Interviewer: A lysine on one strand of this target, an N-acetyltransferase from Actinomycetes, sits among acidic side chains from the binder, an antibody Fv.

The target sequence is: MPTEIVDNSTESRFEILVDGRVAGFADYKLLPTKIVFTHTEVLREFEGQGLAGQLVKHALDASRDTGLKVSPLCPYVKRYIERHPDYQDLLSG

The starting design is: VH: QVQLVQSGAEVKKPGASVKVSCKASGYTLTGAIIHWVRQAPGQGLEWMGRIFHSFGNTKYAPRLQDRVTMTRDTSTSTVYMELSSLRSEDTAVYYCARLSFRIGEAYWGQGTTVTVSS VL: DVVMTQSPLSLPVTLGQPASISCKSSQSLVDYFGDTELHWFQQRPGQSPRRLIYKVSDRDSGVPDRFSGSGSGTDFTLKISRVEAEDVGVYYCMQTLEFPVTFGQGTRLEIK

This is the structural model for those sequences.
Amino acid sequence: MPTEIVDNSTESRFEILVDGRVAGFADYKLLPTKIVFTHTEVLREFEGQGLAGQLVKHALDASRDTGLKVSPLCPYVKRYIERHPDYQDLLSG
Amino acid sequence: QVQLVQSGAEVKKPGASVKVSCKASGYTLTGAIIHWVRQAPGQGLEWMGRIFHSFGNTKYAPRLQDRVTMTRDTSTSTVYMELSSLRSEDTAVYYCARLSFRIGEAYWGQGTTVTVSS
Amino acid sequence: DVVMTQSPLSLPVTLGQPASISCKSSQSLVDYFGDTELHWFQQRPGQSPRRLIYKVSDRDSGVPDRFSGSGSGTDFTLKISRVEAEDVGVYYCMQTLEFPVTFGQGTRLEIK
Repeated sequence: MPTEIVDNSTESRFEILVDGRVAGFADYKLLPTKIVFTHTEVLREFEGQGLAGQLVKHALDASRDTGLKVSPLCPYVKRYIERHPDYQDLLSG
Repeated sequence: QVQLVQSGAEVKKPGASVKVSCKASGYTLTGAIIHWVRQAPGQGLEWMGRIFHSFGNTKYAPRLQDRVTMTRDTSTSTVYMELSSLRSEDTAVYYCARLSFRIGEAYWGQGTTVTVSS
Repeated sequence: DVVMTQSPLSLPVTLGQPASISCKSSQSLVDYFGDTELHWFQQRPGQSPRRLIYKVSDRDSGVPDRFSGSGSGTDFTLKISRVEAEDVGVYYCMQTLEFPVTFGQGTRLEIK
């Protein structure tokens, strides 16, 4: 099934779509120098397909492009960065 | 090497609008956050707002939010700031700036003088 | 809004002597994550501003080591250890803790 990740700026979240349907999202809050990831969720019917990892990777890559520091209040994003050292330069603080 | 190049000086009458452009040279604005800051003659710096390419949202200073609009053209790596219902106190130099907290990633445009007079 | 107050507003300095500029914020600039969101800019006559210091004490690329920043919470200082002719201009502190982003009034440094 085709997957696509979009930035839904109206809802302040990245979304992963499966066959055009929202399968998960990563909520964020923008501050002057930071992007704060607050919640990551994959809907139950789409669990077990690696979608959260794809979503978070995309969100972190987009954050790097902006020059904002990342503040991972979301435990999933925090653990993702811990497991992928290439993103540790994005951390605030 | 990396520069923000702004459009030229403008003279406007009260009540008109002005649209100032800011174009990246030497890189693209993909993902960039561009701030707009103005400086009235002999005065300090006033933040007007900022625009994101990647996240789509703008944020404006509350004092200006009813009159300022920021837009972008990704195909030309250009952002725009438009100020409407101009008053004499809007006479200023208008700067665009990329203000990243990473070392070496803070750049300012050369400034655009906007003069509002009858 | 976070109010940023600089002192002095005018700073005549003898060439080769130190200079010190104060910036005070109306609230702590330490964010929830432990970063302090205070930055310093220099504007030479007829030029655009340029960043000198970010996050209180980190010098930006190409900024001479005679410039240093310090402080915490609400009280911050920019120091120039030995003022040179090229340092003439106006210095601004800026906070990025929250929107709207705000600047101090500026400190005009002149050689007397």

How do the two meet?

Designer: That lysine is target Lys34. The light chain, LC, surrounds it and covers the neighboring loop at target Pro32 and Thr33. The heavy chain, HC, lies against target Leu30, Thr66 and Leu68. Numbering is sequential along each chain. All structures and binding effects here come from calculation, with none measured. Each variant is compared with the template, meaning the best design so far.

Interviewer: What does LC p.Asp31Tyr do in CDR-L1?

Designer: Computed binding goes down sharply. LC Asp31 forms a salt bridge with target Lys34, and tyrosine replaces its small, negative side chain with a bulky, neutral ring. Losing the charge pair is a likely cause, although the variant has no reliable pose from which to read new contacts.

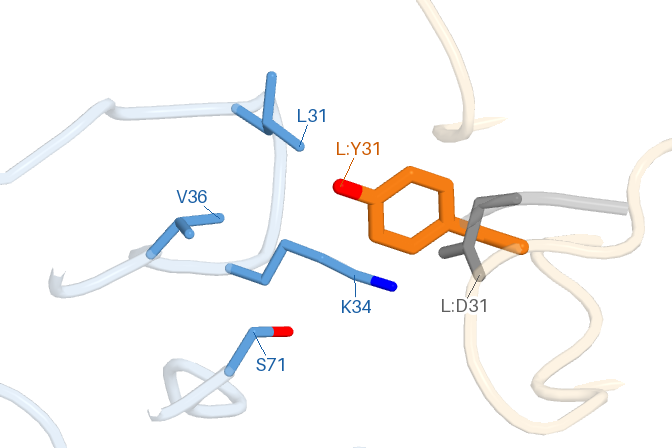
LC p.Asp31Tyr is shown with the old side chain in gray, the new one in orange, and target Leu31, Lys34, Val36 and Ser71 in blue. Here and below, any dashes link polar atoms that lie close in one sampled model; the text goes by what most predictions agree on, which may be fewer bonds.

Interviewer: And HC p.Phe55Tyr together with LC p.Phe33Leu?

Designer: The pair ranks worse. In the template, HC Phe55 in CDR-H2 rests on target Phe14 and Thr66, while LC Phe33 in CDR-L1 covers target Lys34, Val36, Ser71 and Leu73. One substitution adds a hydroxyl and the other removes an aromatic face. The resulting arrangement is uncertain, and this variant cannot separate their effects.

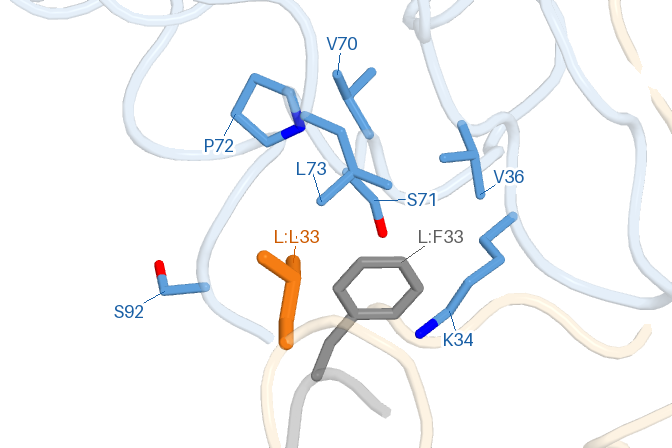
LC p.Phe33Leu appears with target Lys34, Val36, Ser71 and Leu73.

Interviewer: How does HC p.Asn57Tyr fare in CDR-H2?

Designer: It is disfavored by the calculation. HC Asn57 only grazes target Ser9. A large ring may be hard to accommodate there, but the tyrosine cannot be placed with confidence, so the contacts leave the loss unexplained.

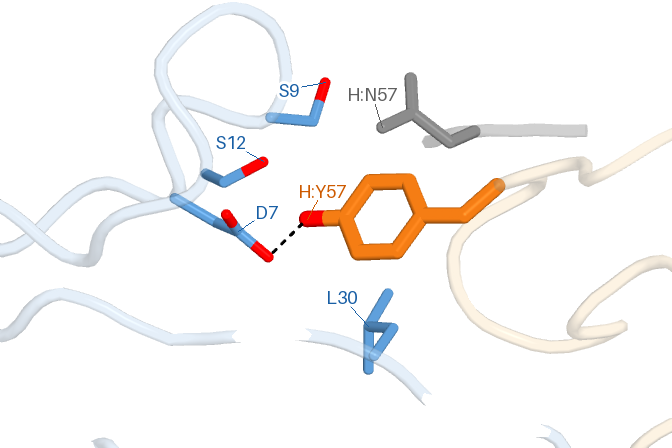
HC p.Asn57Tyr is drawn with target Asp7, Ser9, Ser12 and Leu30.

Interviewer: What about combining HC p.Phe101Gln and LC p.Asp31Trp?

Designer: That ranks far worse, with no dependable model of the complex. HC Phe101 in CDR-H3 gives up the ring that leans on target Thr33, and LC Asp31 gives up the charge that pairs with target Lys34. Either loss could matter.

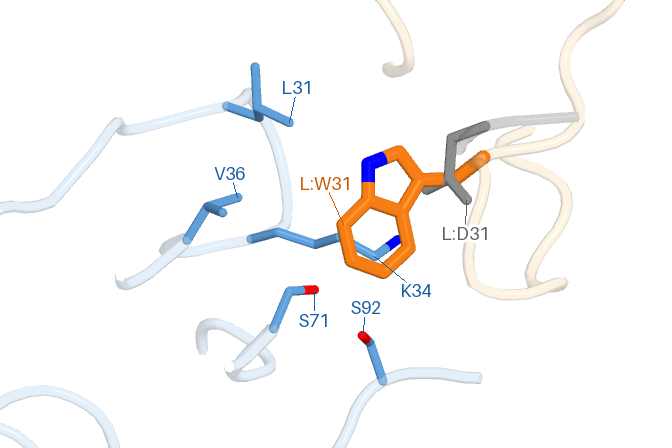
LC p.Asp31Trp is overlaid on the template's pose beside target Leu31, Lys34, Val36 and Ser71.

Interviewer: What happens with HC p.Phe55Tyr alone?

Designer: Computed binding drops steeply, so this substitution is harmful without any LC change. Tyrosine adds only a hydroxyl to the ring that meets target Phe14 and Thr66. Perhaps that extra polar tip lacks room or a partner, though the modelled pose is too uncertain to tell.

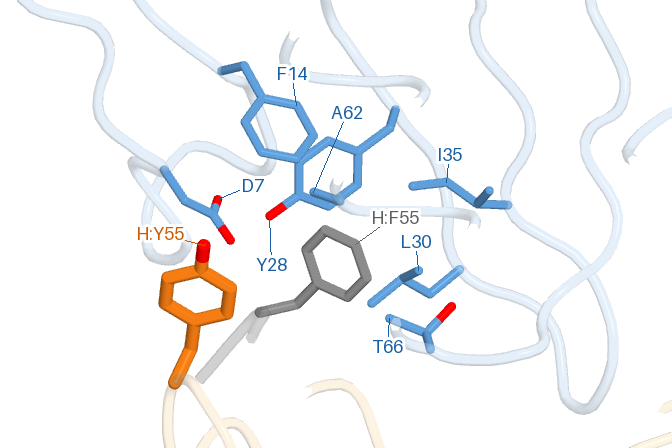
HC p.Phe55Tyr is laid onto the template's pose with target Asp7, Phe14, Leu30 and Thr66.

Interviewer: In CDR-L3, what comes of LC p.Glu98His?

Designer: The calculation strongly disfavors it. LC Glu98 makes only glancing contact with target Pro32, and the histidine's placement is unresolved, so direct contacts do not account for the size of the effect. Removing a negative charge from a chain that faces a lysine-bearing surface is one possible reason.

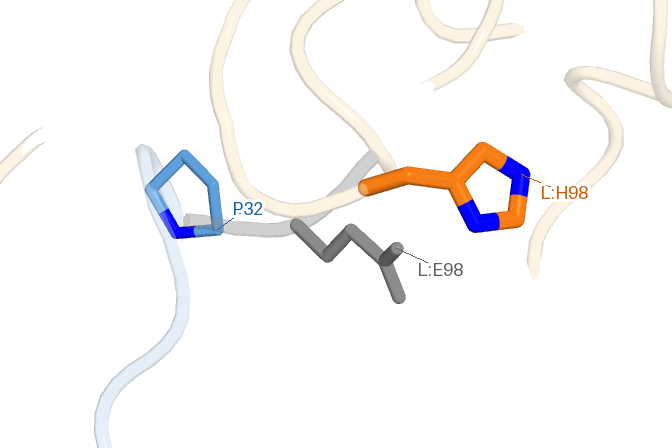
LC p.Glu98His is shown beside target Pro32.

Interviewer: How about LC p.Phe33Asn with LC p.Phe99Met?

Designer: Together they rank far worse and yield no trustworthy pose. Small, polar asparagine replaces the ring spanning target Lys34, Val36, Ser71 and Leu73. In CDR-L3, flexible methionine replaces the ring against target Leu31 and Pro32. Both plausibly sacrifice packing, but their shares are unknown.

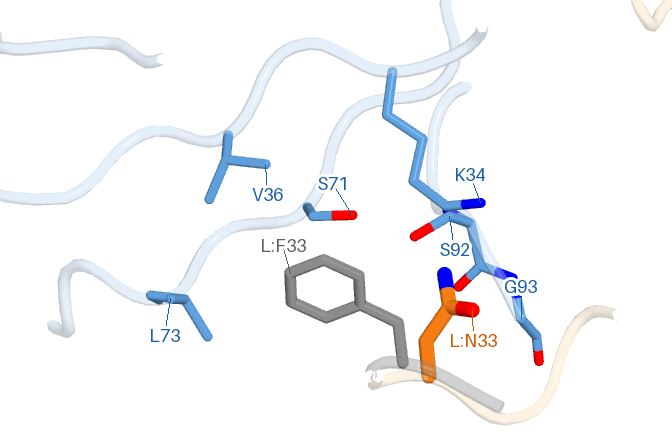
LC p.Phe33Asn is superimposed on the template's pose with target Lys34, Val36, Ser71 and Leu73.

Interviewer: Back in CDR-L1, what does LC p.Asp35Ser do?

Designer: Computed binding goes down. LC Asp35 lies against target Lys34 and forms a salt bridge with it. Serine can hydrogen-bond but carries no charge, which probably makes it a poorer partner for lysine. Where it would sit remains unclear.

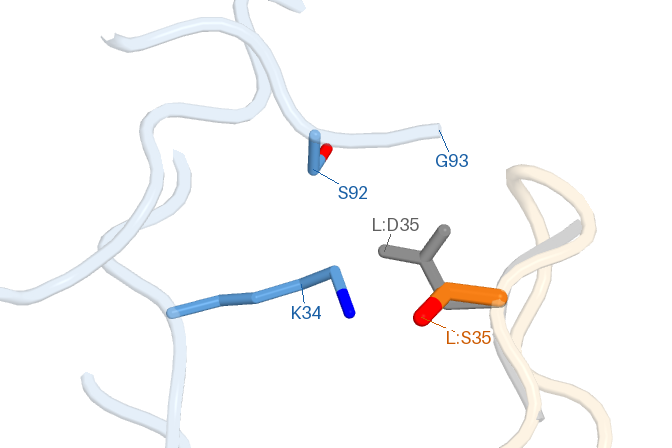
LC p.Asp35Ser is placed on the template's pose with target Lys34, Ser92 and Gly93.

Interviewer: And LC p.Tyr32Arg, in the same loop?

Designer: It ranks far better and becomes the template. Tyrosine packs against target Leu73, whereas arginine hardly reaches it, so the contacts at this position do not explain the gain. They do suggest that the tyrosine's packing is dispensable.

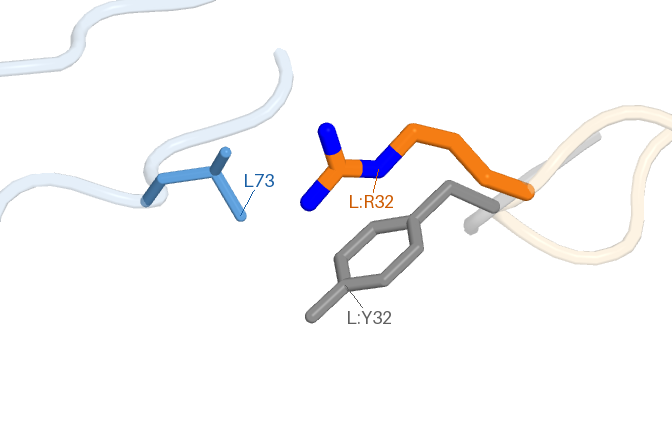
LC p.Tyr32Arg appears next to target Leu73.

Interviewer: With LC Arg32 carried forward, how does LC p.Phe99Thr compare?

Designer: It is heavily disfavored by the calculation, and its bound position is uncertain. Short, branched threonine probably cannot cover the surface that phenylalanine meets around target Pro32. This time the substitution stands alone, so the loss traces to LC position 99.

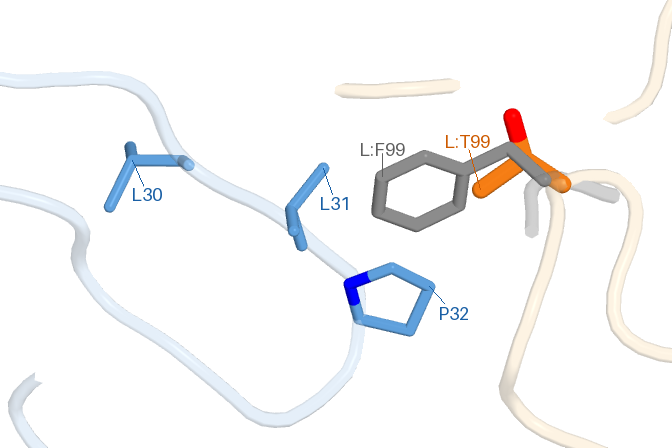
LC p.Phe99Thr is overlaid on the template's pose with target Leu30, Leu31 and Pro32.

Interviewer: What follows from HC p.Phe101Leu plus LC p.Lys55Thr?

Designer: A large fall in computed binding. In the template, HC Phe101 touches target Thr33 and shares a backbone hydrogen bond with target Gly67, while LC Lys55 in CDR-L2 hydrogen-bonds to the backbone of target Gly93. Leucine lacks the flat ring and threonine lacks lysine's reach. No clear pose emerges, and neither substitution can be singled out.

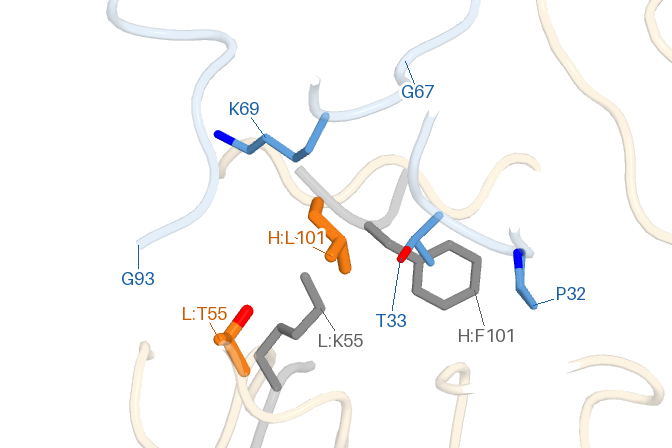
HC p.Phe101Leu and LC p.Lys55Thr are drawn with target Thr33, Gly67, Lys69 and Gly93.

Interviewer: Where does LC p.Asp31Asn land?

Designer: It ranks far worse. Asparagine is about the size of aspartate but cannot form the salt bridge to target Lys34. Its contacts cannot be read reliably, yet with tyrosine also disfavored here, the missing charge is the simplest common explanation.

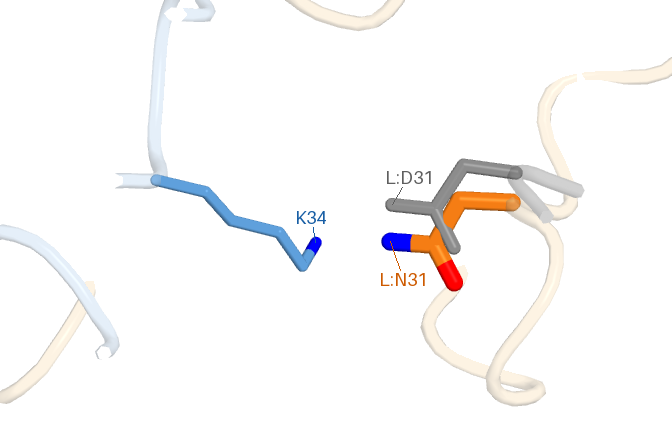
LC p.Asp31Asn is laid onto the template's pose beside target Lys34.

Interviewer: What about LC p.Arg32Lys?

Designer: The calculation disfavors it, so arginine stays. Both side chains merely brush target Leu73, and both are positive, so charge alone does not set the preference. Arginine's longer reach or broad guanidinium group may matter, but the contacts do not show how.

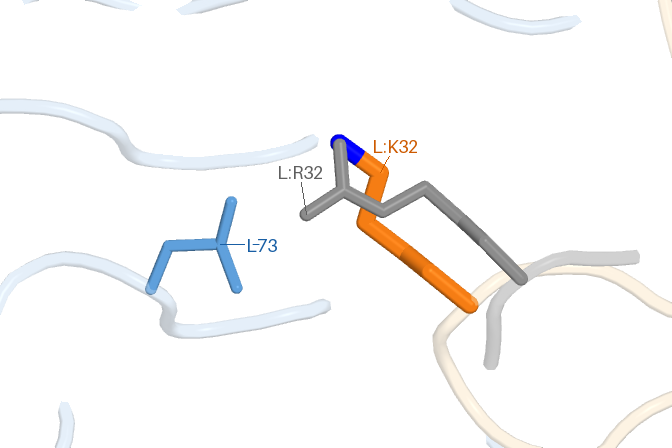
LC p.Arg32Lys is shown with target Leu73.

Interviewer: And next door, LC p.Phe33Ile?

Designer: Computed binding goes down a long way. Isoleucine is still hydrophobic, but it branches close to the backbone and has no flat face to spread over target Lys34, Val36, Ser71 and Leu73. The patch seems to prefer a ring, though there is no convincing pose of the variant to confirm it.

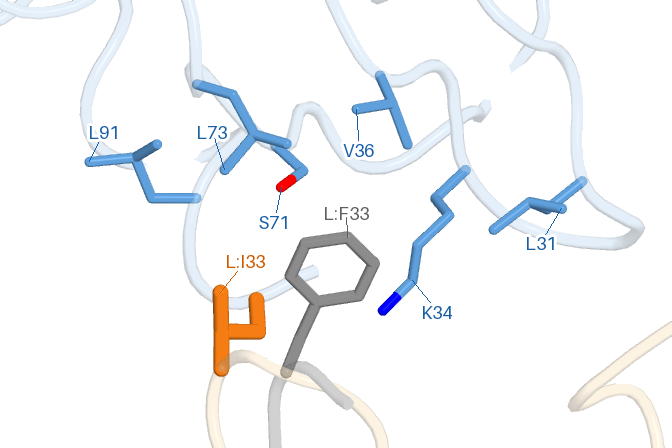
LC p.Phe33Ile appears among target Leu31, Lys34, Val36, Ser71 and Leu73.

Interviewer: How do LC p.Thr96Val and LC p.Val101Phe fare together in CDR-L3?

Designer: The pair is favored by the calculation, and both enter the template. LC Thr96 contacts target Pro32 and Thr33, while the similarly shaped but nonpolar valine keeps only Thr33. LC Val101 scarcely reaches target Pro32 in the outgoing template, whereas phenylalanine packs against it. Aromatic rings often sit well on proline, but neither substitution can take the credit alone.

Contacts also shift elsewhere. HC Arg102 moves its hydrogen bond from the backbone of target Arg64 to that of target Asp89, and LC Phe33 trades target Leu73 for Leu31. LC Asp35 loses its packing against target Lys34, and LC Arg32 comes near the like charge of target Lys29.

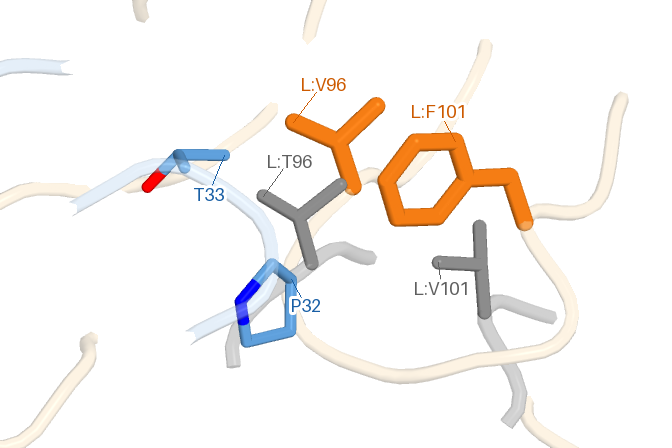
LC p.Thr96Val and LC p.Val101Phe are shown with target Pro32 and Thr33.

Interviewer: On that template, what does HC p.Phe55His do?

Designer: Computed binding goes up, and the histidine is kept. By this stage HC Phe55 rests against target Asp7, an acidic neighbor for a nonpolar ring. Histidine keeps that contact, adds a hydrogen bond to it and also packs against target Ser9. A compact ring with its own polar nitrogens may suit this spot in a way that the longer tyrosine, disfavored on the starting template, does not.

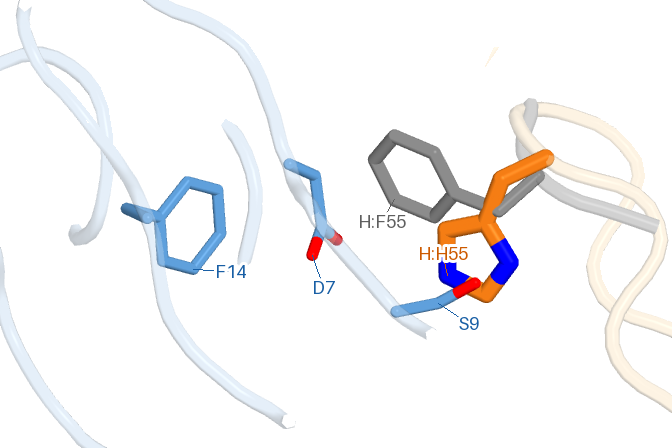
HC p.Phe55His is drawn with target Asp7, Ser9 and Phe14.

Interviewer: And HC p.Phe101Tyr in CDR-H3?

Designer: It ranks about the same, so the template keeps phenylalanine. Tyrosine preserves the contact with target Thr33 and the backbone hydrogen bond to target Gly67, and also touches target Leu68. The hydroxyl appears to be tolerated, but the added contact brings no clear predicted benefit.

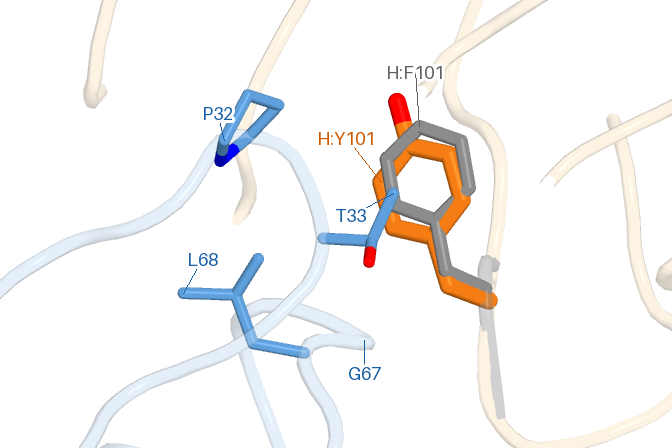
HC p.Phe101Tyr appears with target Pro32, Thr33, Gly67 and Leu68.

Interviewer: Which design comes out best overall?

Designer: The one carrying LC p.Tyr32Arg, LC p.Thr96Val, LC p.Val101Phe and HC p.Phe55His. It ranks far better than the start, and its interface is predicted with confidence.

Its sequence is: VH: QVQLVQSGAEVKKPGASVKVSCKASGYTLTGAIIHWVRQAPGQGLEWMGRIFHSHGNTKYAPRLQDRVTMTRDTSTSTVYMELSSLRSEDTAVYYCARLSFRIGEAYWGQGTTVTVSS VL: DVVMTQSPLSLPVTLGQPASISCKSSQSLVDRFGDTELHWFQQRPGQSPRRLIYKVSDRDSGVPDRFSGSGSGTDFTLKISRVEAEDVGVYYCMQVLEFPFTFGQGTRLEIK

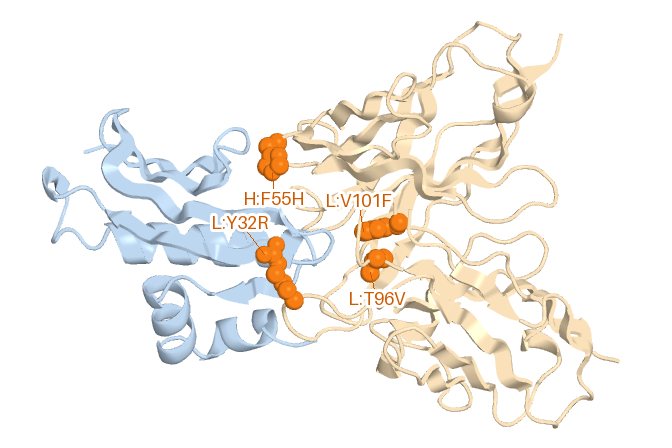
The whole final complex shows the target in pale blue and the binder in pale orange, with side chains that differ from the start as orange spheres.

Interviewer: So what does this target want from a binder?

Designer: The predictions favor acids around target Lys34, with aromatic rings alongside. LC Asp31 and Asp35 supply that charge, as does LC Glu37, which is never varied. Phenylalanine is preferred at LC 33, over the target's strands, and at LC 99, against target Pro32. LC Val96 and LC Phe101 are favored as a pair on that same target loop. At LC 32, arginine outranks tyrosine and lysine for reasons that remain unclear.

On the HC side, the predictions favor histidine at 55, facing target Asp7, and accept phenylalanine or tyrosine at 101. HC Ile33 and Phe52 cover target Thr66 and Leu68, and HC Arg102 forms a salt bridge with target Asp89, though no variant tests them.

The calculations argue against neutralizing LC Asp31, Asp35 or Glu98, replacing the rings at LC 33 or 99 with smaller side chains, and placing tyrosine at HC 55 or 57.